# Shaping a minibinder against a bacterial DUF6883 protein

The starting design is a 66-residue minibinder in which a short loop joins the first two helices and three strands follow. It has no confidently predicted position on its target, a bacterial DUF6883 domain-containing protein, so no contacts can be assigned to it.

Target sequence: MRLPHAERASVDIRKLRDYALNPAHARGRHKARVFESALGLTQADAQELQTALLTAARLYDAVLGEADEHGQRFVIEFEMERKSKRAIIRSGWIIRKGENFARLASCYIVD

Starting binder: QRFTEEEAAELLQFLEEYFQDTPEELAFYQALKAADPGSLKYYRHENGNHIYYLKDAEGNEYVLEI

Predicted complex (target, then binder):
């Protein structure tokens, strides 16, 4: 199924720039190393990854995840190609109860 | 893996500034902020995400995957 209201999806760039692509973060640096090795994405490329996630939310089917009193969760996996490298990104999303758009919860490279 | 005190402080500051978009983020932030030194705080790495666990002195469990 498509992500509901995909055109309204939200990706907080700080989750990318300051965590997932941040080599200085105590835990995020492990994600940052994999994003760099797999696709050449670095902290300076956070907006490019944000755009790719937003584009993927509109173009690809989502797998329905768990729902509870906090909201409905979805997973979107997609391929990104960059600098002659390709990798699969898995992204987790939530539509909070009472909201009508999805927020990015996390993303990572799938081996 | 157990958090060090430094790692817990870094995660708390990070969550306070940026990561209160989901109920899990908010709940974990509040629990971590209130945590006693005796609280169980640990994490594991799974499929490129970190999964953080906290069990407070009352036995409540909190989970955050980011």
């Amino acid at each position: 199924m498509r992500l509901p209201h995909a055109e309204r999806a939200s990706v907080d760039i700080r989750k990318l720039r300051d965590y997932a692509l941040n080599p200085a973060h105590a835990r995020g640096r492990h994600k940052a190393r994999v994003f760099e090795s797999a696709l050449g994405l670095t902290q300076a490329d956070a907006q490019e990854l944000q755009t790719a996630l937003l584009t993927a939310a509109r173009l690809y089917d989502a797998v329905l995840g768990e729902a509870d009193e906090h909201g409905q969760r979805f997973v979107i996996e997609f391929e990104m190609e960059r600098k002659s490298k390709r990798a699969i990104i898995r992204s987790g999303w939530i539509i909070r109860k009472g909201e009508n758009f999805a927020r990015l919860a996390s993303c990572y490279i799938v081996d | 893996q157990r958090f060090t005190e430094e790692e817990a402080a870094e995660l708390l500051q990070f969550l306070e500034e940026y990561f209160q978009d989901t109920p899990e983020e908010l709940a974990f932030y509040q629990a971590l902020k209130a945590a006693d030194p005796g609280s169980l705080k640990y994490y594991r790495h799974e499929n490129g995400n970190h999964i953080y666990y906290l069990k407070d002195a009352e036995g409540n469990e909190y989970v955050l995957e980011i």

All structures and effects described here are computed, and none has been confirmed by experiment. Each trial introduces one or more mutations into the baseline, the best binder up to that point, and is judged against it.

## The helices and the strands

Trial 1 changes Pro23 to Thr in the binder's second helix, where the proline has no known target partner. The mutation is predicted to be deleterious. The binder's position remains uncertain, so contacts offer no explanation.

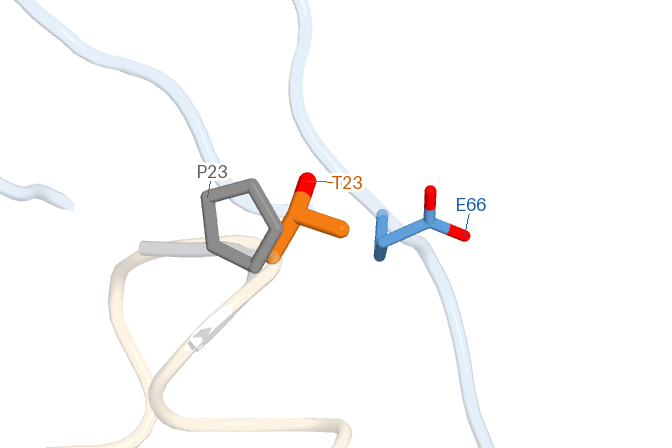
Pro23 to Thr near target Glu66, with the old binder overlaid on the new pose, the old side chain gray, the new one orange and target residues blue. Each close-up shows one of several predicted models, with close polar atoms joined by dashes; only those that persist from model to model count as bonds in the text.

Trial 2 changes Tyr18 to Phe, removing a hydroxyl from a first-helix ring with no assigned contacts. This is predicted to weaken binding, and the binder still lacks a reliable placement.

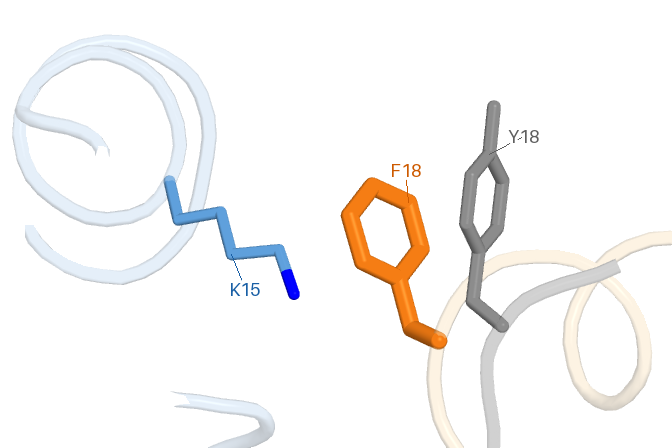
Tyr18 to Phe near target Lys15, with the old binder overlaid on the new pose.

Trial 3 combines Glu25 to Ile in the second helix, Asn49 to Pro in the second strand and Glu65 to Arg in the third. None of the old residues has a defined partner. The set is predicted to be deleterious, and no clear interface forms. Proline lacks the backbone NH that strands use for pairing, but its effect cannot be separated from the others.

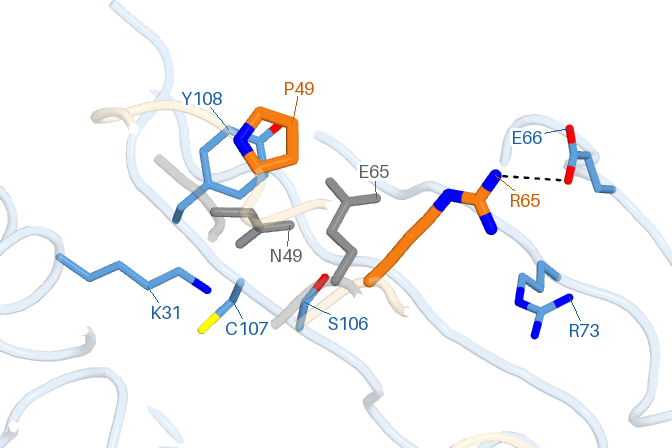
Asn49 to Pro and Glu65 to Arg, with target Lys31, Glu66, Arg73 and Tyr108 among the residues drawn.

Trial 4 returns to the unplaced aromatic ring of trial 2, changing Tyr18 to Met. The flexible, nonpolar replacement is predicted to be neutral. Without a trustworthy complex, it is unclear why methionine fares differently from phenylalanine.

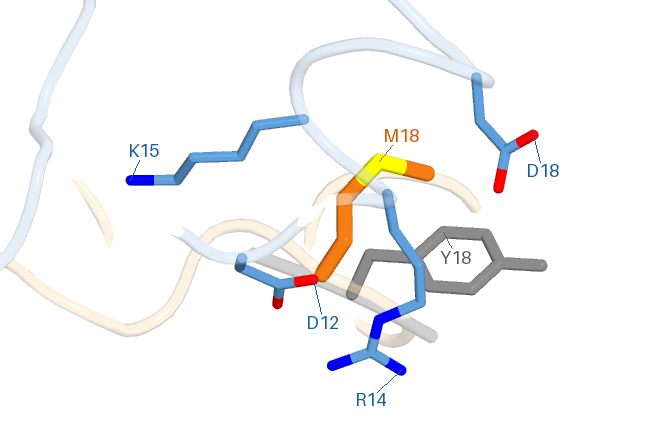
Tyr18 to Met with target Asp12, Arg14, Lys15 and Asp18.

Trial 5 joins Pro23 to Asp, Asn49 to Leu and, at the end of the third strand, Ile66 to Lys, all at sites without established contacts. Together they are predicted to weaken binding. The docking stays unresolved, and neither the new charges nor the leucine can be singled out.

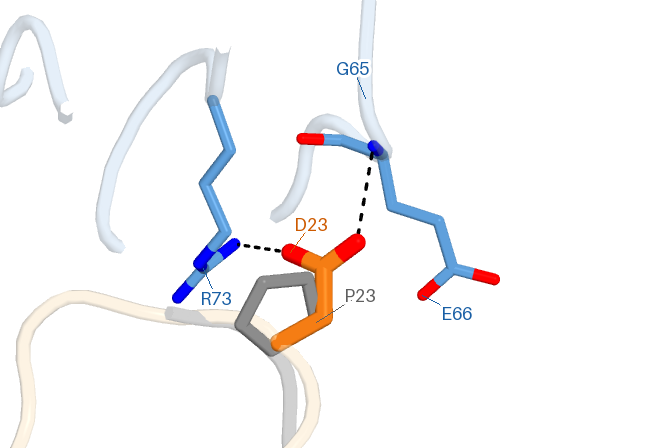
Pro23 to Asp near target Gly65, Glu66 and Arg73, with the old binder overlaid on the new pose.

## The first helix and its loop

Trial 6 changes Gln20 to Leu in the loop, replacing a polar residue that has no known partner with a hydrophobic one. The effect is predicted to be deleterious, with no dependable pose to show why.

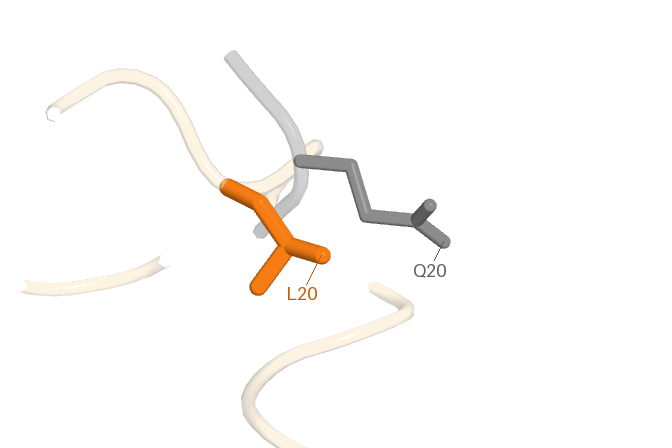
Gln20 to Leu, with no target residue close enough to draw.

Trial 7 changes Glu7 to Ile early in the first helix, again with no contact on which to judge the old residue. Losing this charge is predicted to be neutral, and the binder remains unplaced.

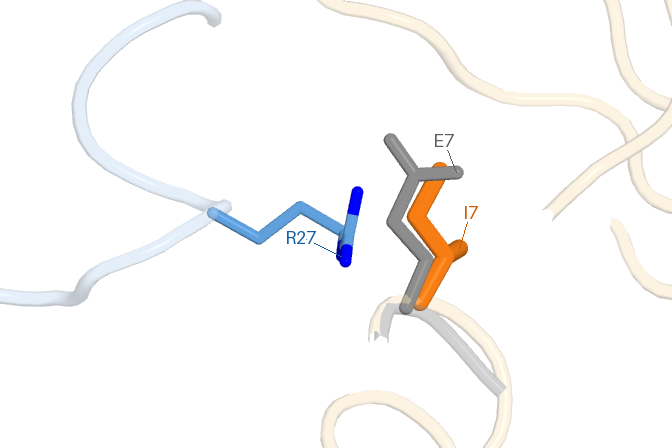
Glu7 to Ile near target Arg27, with the old binder overlaid on the new pose.

Trial 8 makes three mutations at positions without assigned partners: Glu10 to Trp in the first helix, Phe19 to Ser in the loop and Glu24 to Thr in the second helix. The combination is predicted to weaken binding. It removes two negative charges and shifts aromatic bulk, but the uncertain complex cannot show which change matters.

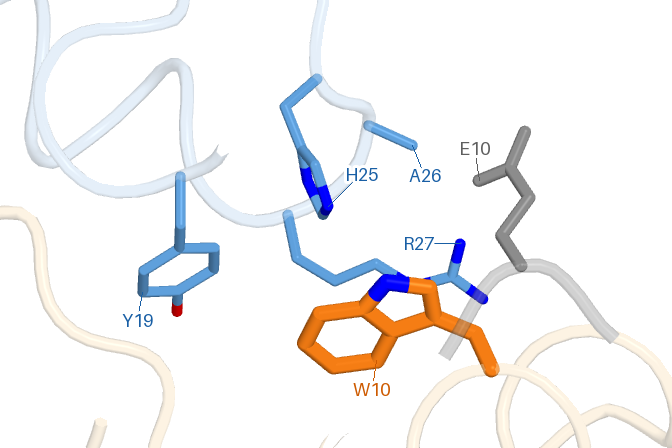
Glu10 to Trp with target Tyr19, His25, Ala26 and Arg27.

## The strands and the first helix

Trial 9 changes Ile66 to Phe, exchanging a branched side chain with no defined contacts for a larger, flat one. This is predicted to be deleterious, and the structure suggests no firm reason.

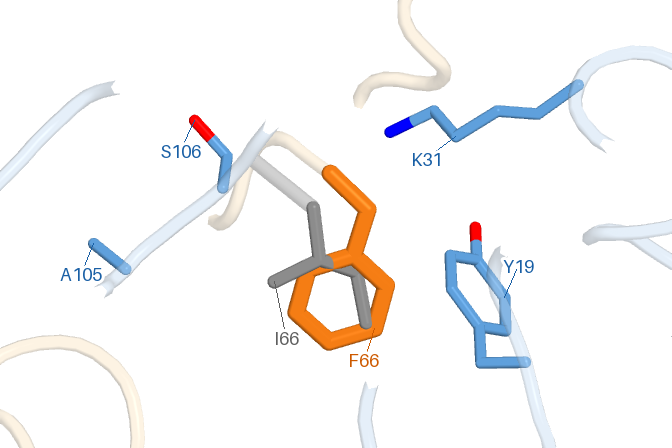
Ile66 to Phe with target Tyr19, Lys31, Ala105 and Ser106.

Trial 10 changes Tyr43 to Lys in the first strand, where the ring has no identified partner. Despite the added positive charge, the mutation is predicted to be neutral, and the binding position stays undetermined.

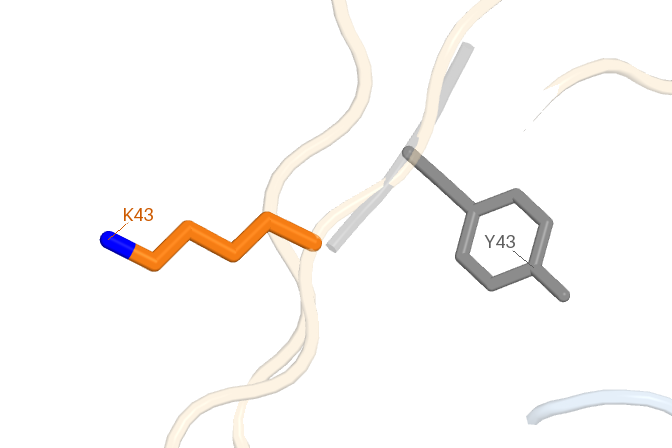
Tyr43 to Lys, with the old binder overlaid on the new pose and no target residue close enough to draw.

Trial 11 changes Tyr52 to Trp, enlarging a second-strand ring whose contacts are likewise unknown. Predicted binding is essentially unchanged. The baseline is still the starting design.

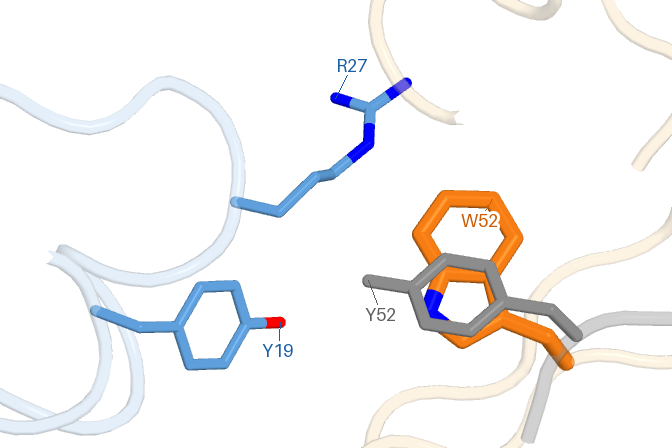
Tyr52 to Trp with target Tyr19 and Arg27.

Trial 12 combines Phe14 to Ile and Tyr18 to Phe, one turn apart in the first helix, with His50 to Ile in the second strand. None of the old residues has a reliable contact. The set is predicted to strengthen binding greatly, and all three mutations enter the baseline.

The binder now has a defined position. Its Ile14 rests against target Tyr19, His25 and Arg27, and its Ile50 also meets target Arg27. Binder Phe18 lies against target Arg14, Lys15, Asp18 and Tyr19, while its backbone forms a hydrogen bond with target Lys15.

Charged residues such as arginine and lysine have nonpolar stems, and these, together with the target's rings, plausibly make a good surface for hydrophobic side chains. No single mutation can take the credit. Tyr18 to Phe alone is predicted to be deleterious in trial 2, so any value it has appears to depend on the accompanying changes.

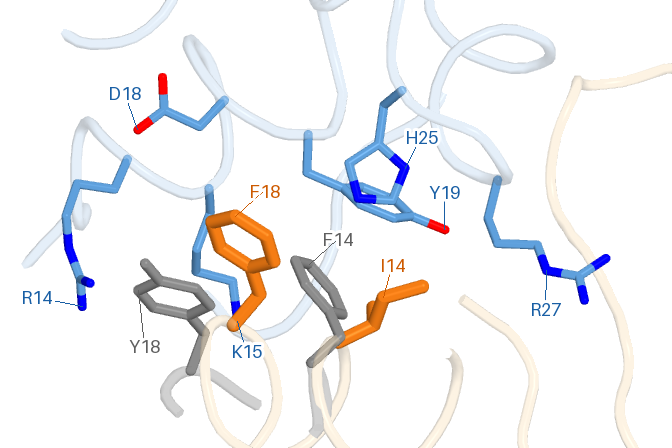
Tyr18 to Phe and Phe14 to Ile with target Arg14, Lys15, Asp18, Tyr19, His25 and Arg27, the old binder overlaid on the new pose.

Trial 13 changes Tyr42 to Glu in the first strand, where the tyrosine makes no consistent contact with the target. The mutation is predicted to be beneficial and is carried forward. Glu42 forms a salt bridge with target Arg27. The gain probably comes from pairing the charged tip of an arginine that already lies against the binder's two new isoleucines.

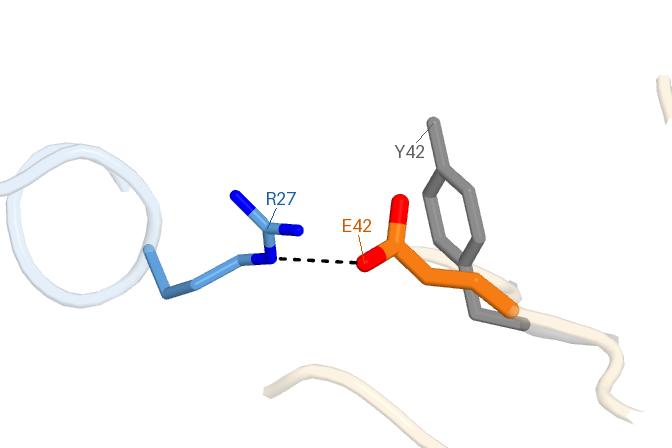
Tyr42 to Glu with target Arg27.

## The loop and its flanking helices

Trial 14 changes Phe19 to Tyr in the loop, where the binder's ring sits against target Tyr19. This is predicted to weaken binding sharply, and the baseline keeps phenylalanine. The new ring touches the same target residue, but binder Glu17 now comes close to the like-charged target Asp18. That repulsion may contribute, as might the cost of accommodating a hydroxyl, though the contacts do not fully explain so large a loss.

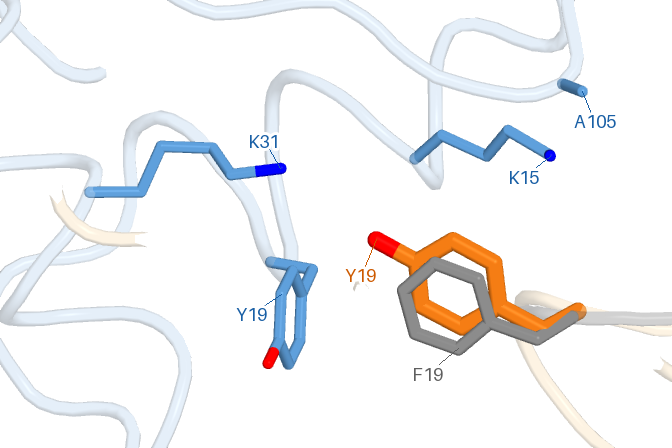
Phe19 to Tyr with target Lys15, Tyr19, Lys31 and Ala105.

Trial 15 changes Pro23 to Ala. In the current baseline, this proline nestles against target His70, Arg73 and Ile94. The mutation is predicted to be neutral and is not retained. Alanine keeps only the contact with target His70, which binder Leu26 now also touches, and binder Asp21 loses its salt bridge to target Arg103. The new packing may offset the losses. The threonine of trial 1 and the aspartate of trial 5 belong to unplaced binders, so they cannot be compared directly.

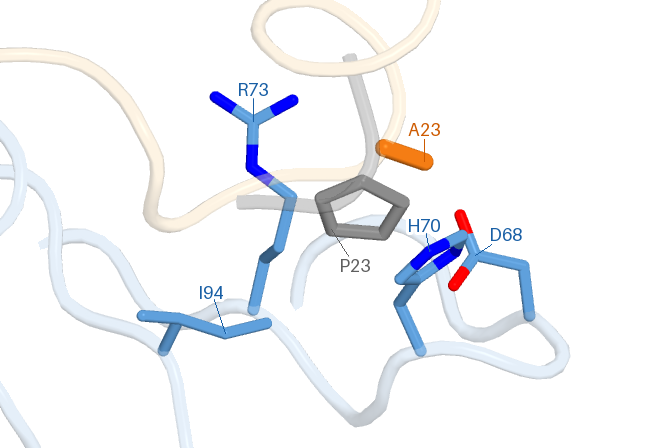
Pro23 to Ala with target Asp68, His70, Arg73 and Ile94.

Trial 16 changes Glu10 to Asp, shortening a first-helix side chain that forms a salt bridge with target Arg27. The result is predicted to be neutral, so glutamate stays. Aspartate makes no lasting target contact, presumably for lack of reach. The bridge may be dispensable because binder Glu42 pairs with the same arginine.

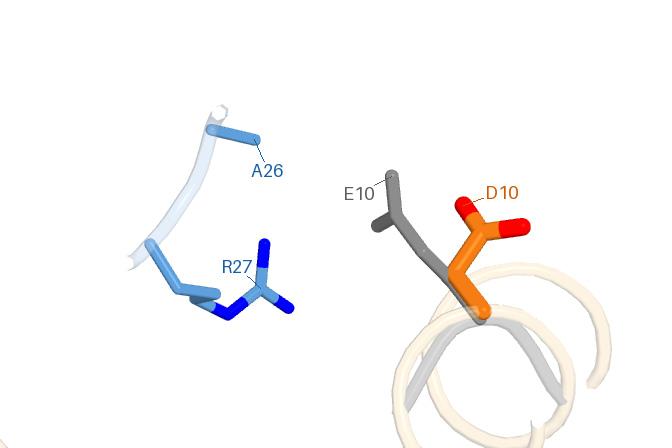
Glu10 to Asp with target Ala26 and Arg27.

## The assembled interface

The best design is that of trial 13, carrying Phe14 to Ile, Tyr18 to Phe, Tyr42 to Glu and His50 to Ile. It is predicted to bind far more strongly than the starting design, through a confidently modelled interface.

Final binder: QRFTEEEAAELLQILEEFFQDTPEELAFYQALKAADPGSLKEYRHENGNIIYYLKDAEGNEYVLEI

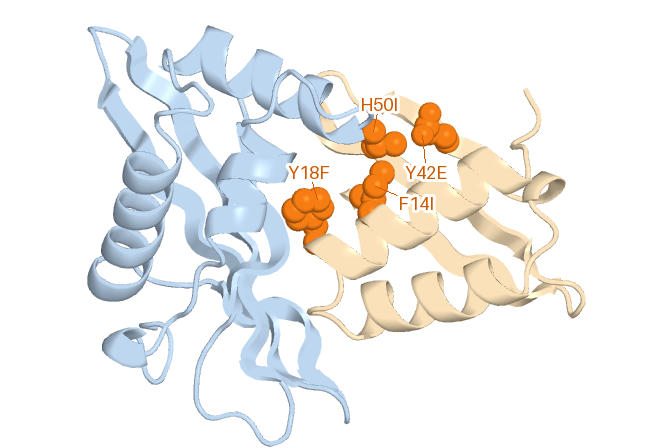
The final complex, with the target pale blue, the binder pale orange and side chains that differ from the start shown as orange spheres.

## What this target wants from a binder

The predictions favor a nonpolar patch around target Tyr19, supplied here by binder Ile14, Phe18, Phe19 and Ile66. They also favor surrounding target Arg27 with mixed chemistry: packing from binder Ile14 and Ile50, a hydrogen bond from Tyr52, and negative charge, especially from Glu42. Support for Ile14, Phe18 and Ile50 applies to them as a set.

Other modelled contacts extend this core, although their individual worth is largely untested. In the loop, binder Asp21 bridges target Lys15 and Arg103, and the backbone of binder Gln20 bonds to target Arg96. Binder Glu24 pairs with target Arg73, at the price of lying near the acidic target Glu66 and Asp68. On the strand side, binder Arg44 and Ile50 meet target His30, binder Gly48 and Asn49 hydrogen-bond to target Lys31, and binder Asn47 and Asn49 lie against target Tyr108.

The predictions tolerate alanine at binder position 23 and aspartate at position 10, with no gain from either. They argue most clearly against tyrosine at binder position 19, and more tentatively against bringing an acidic side chain close to target Asp18.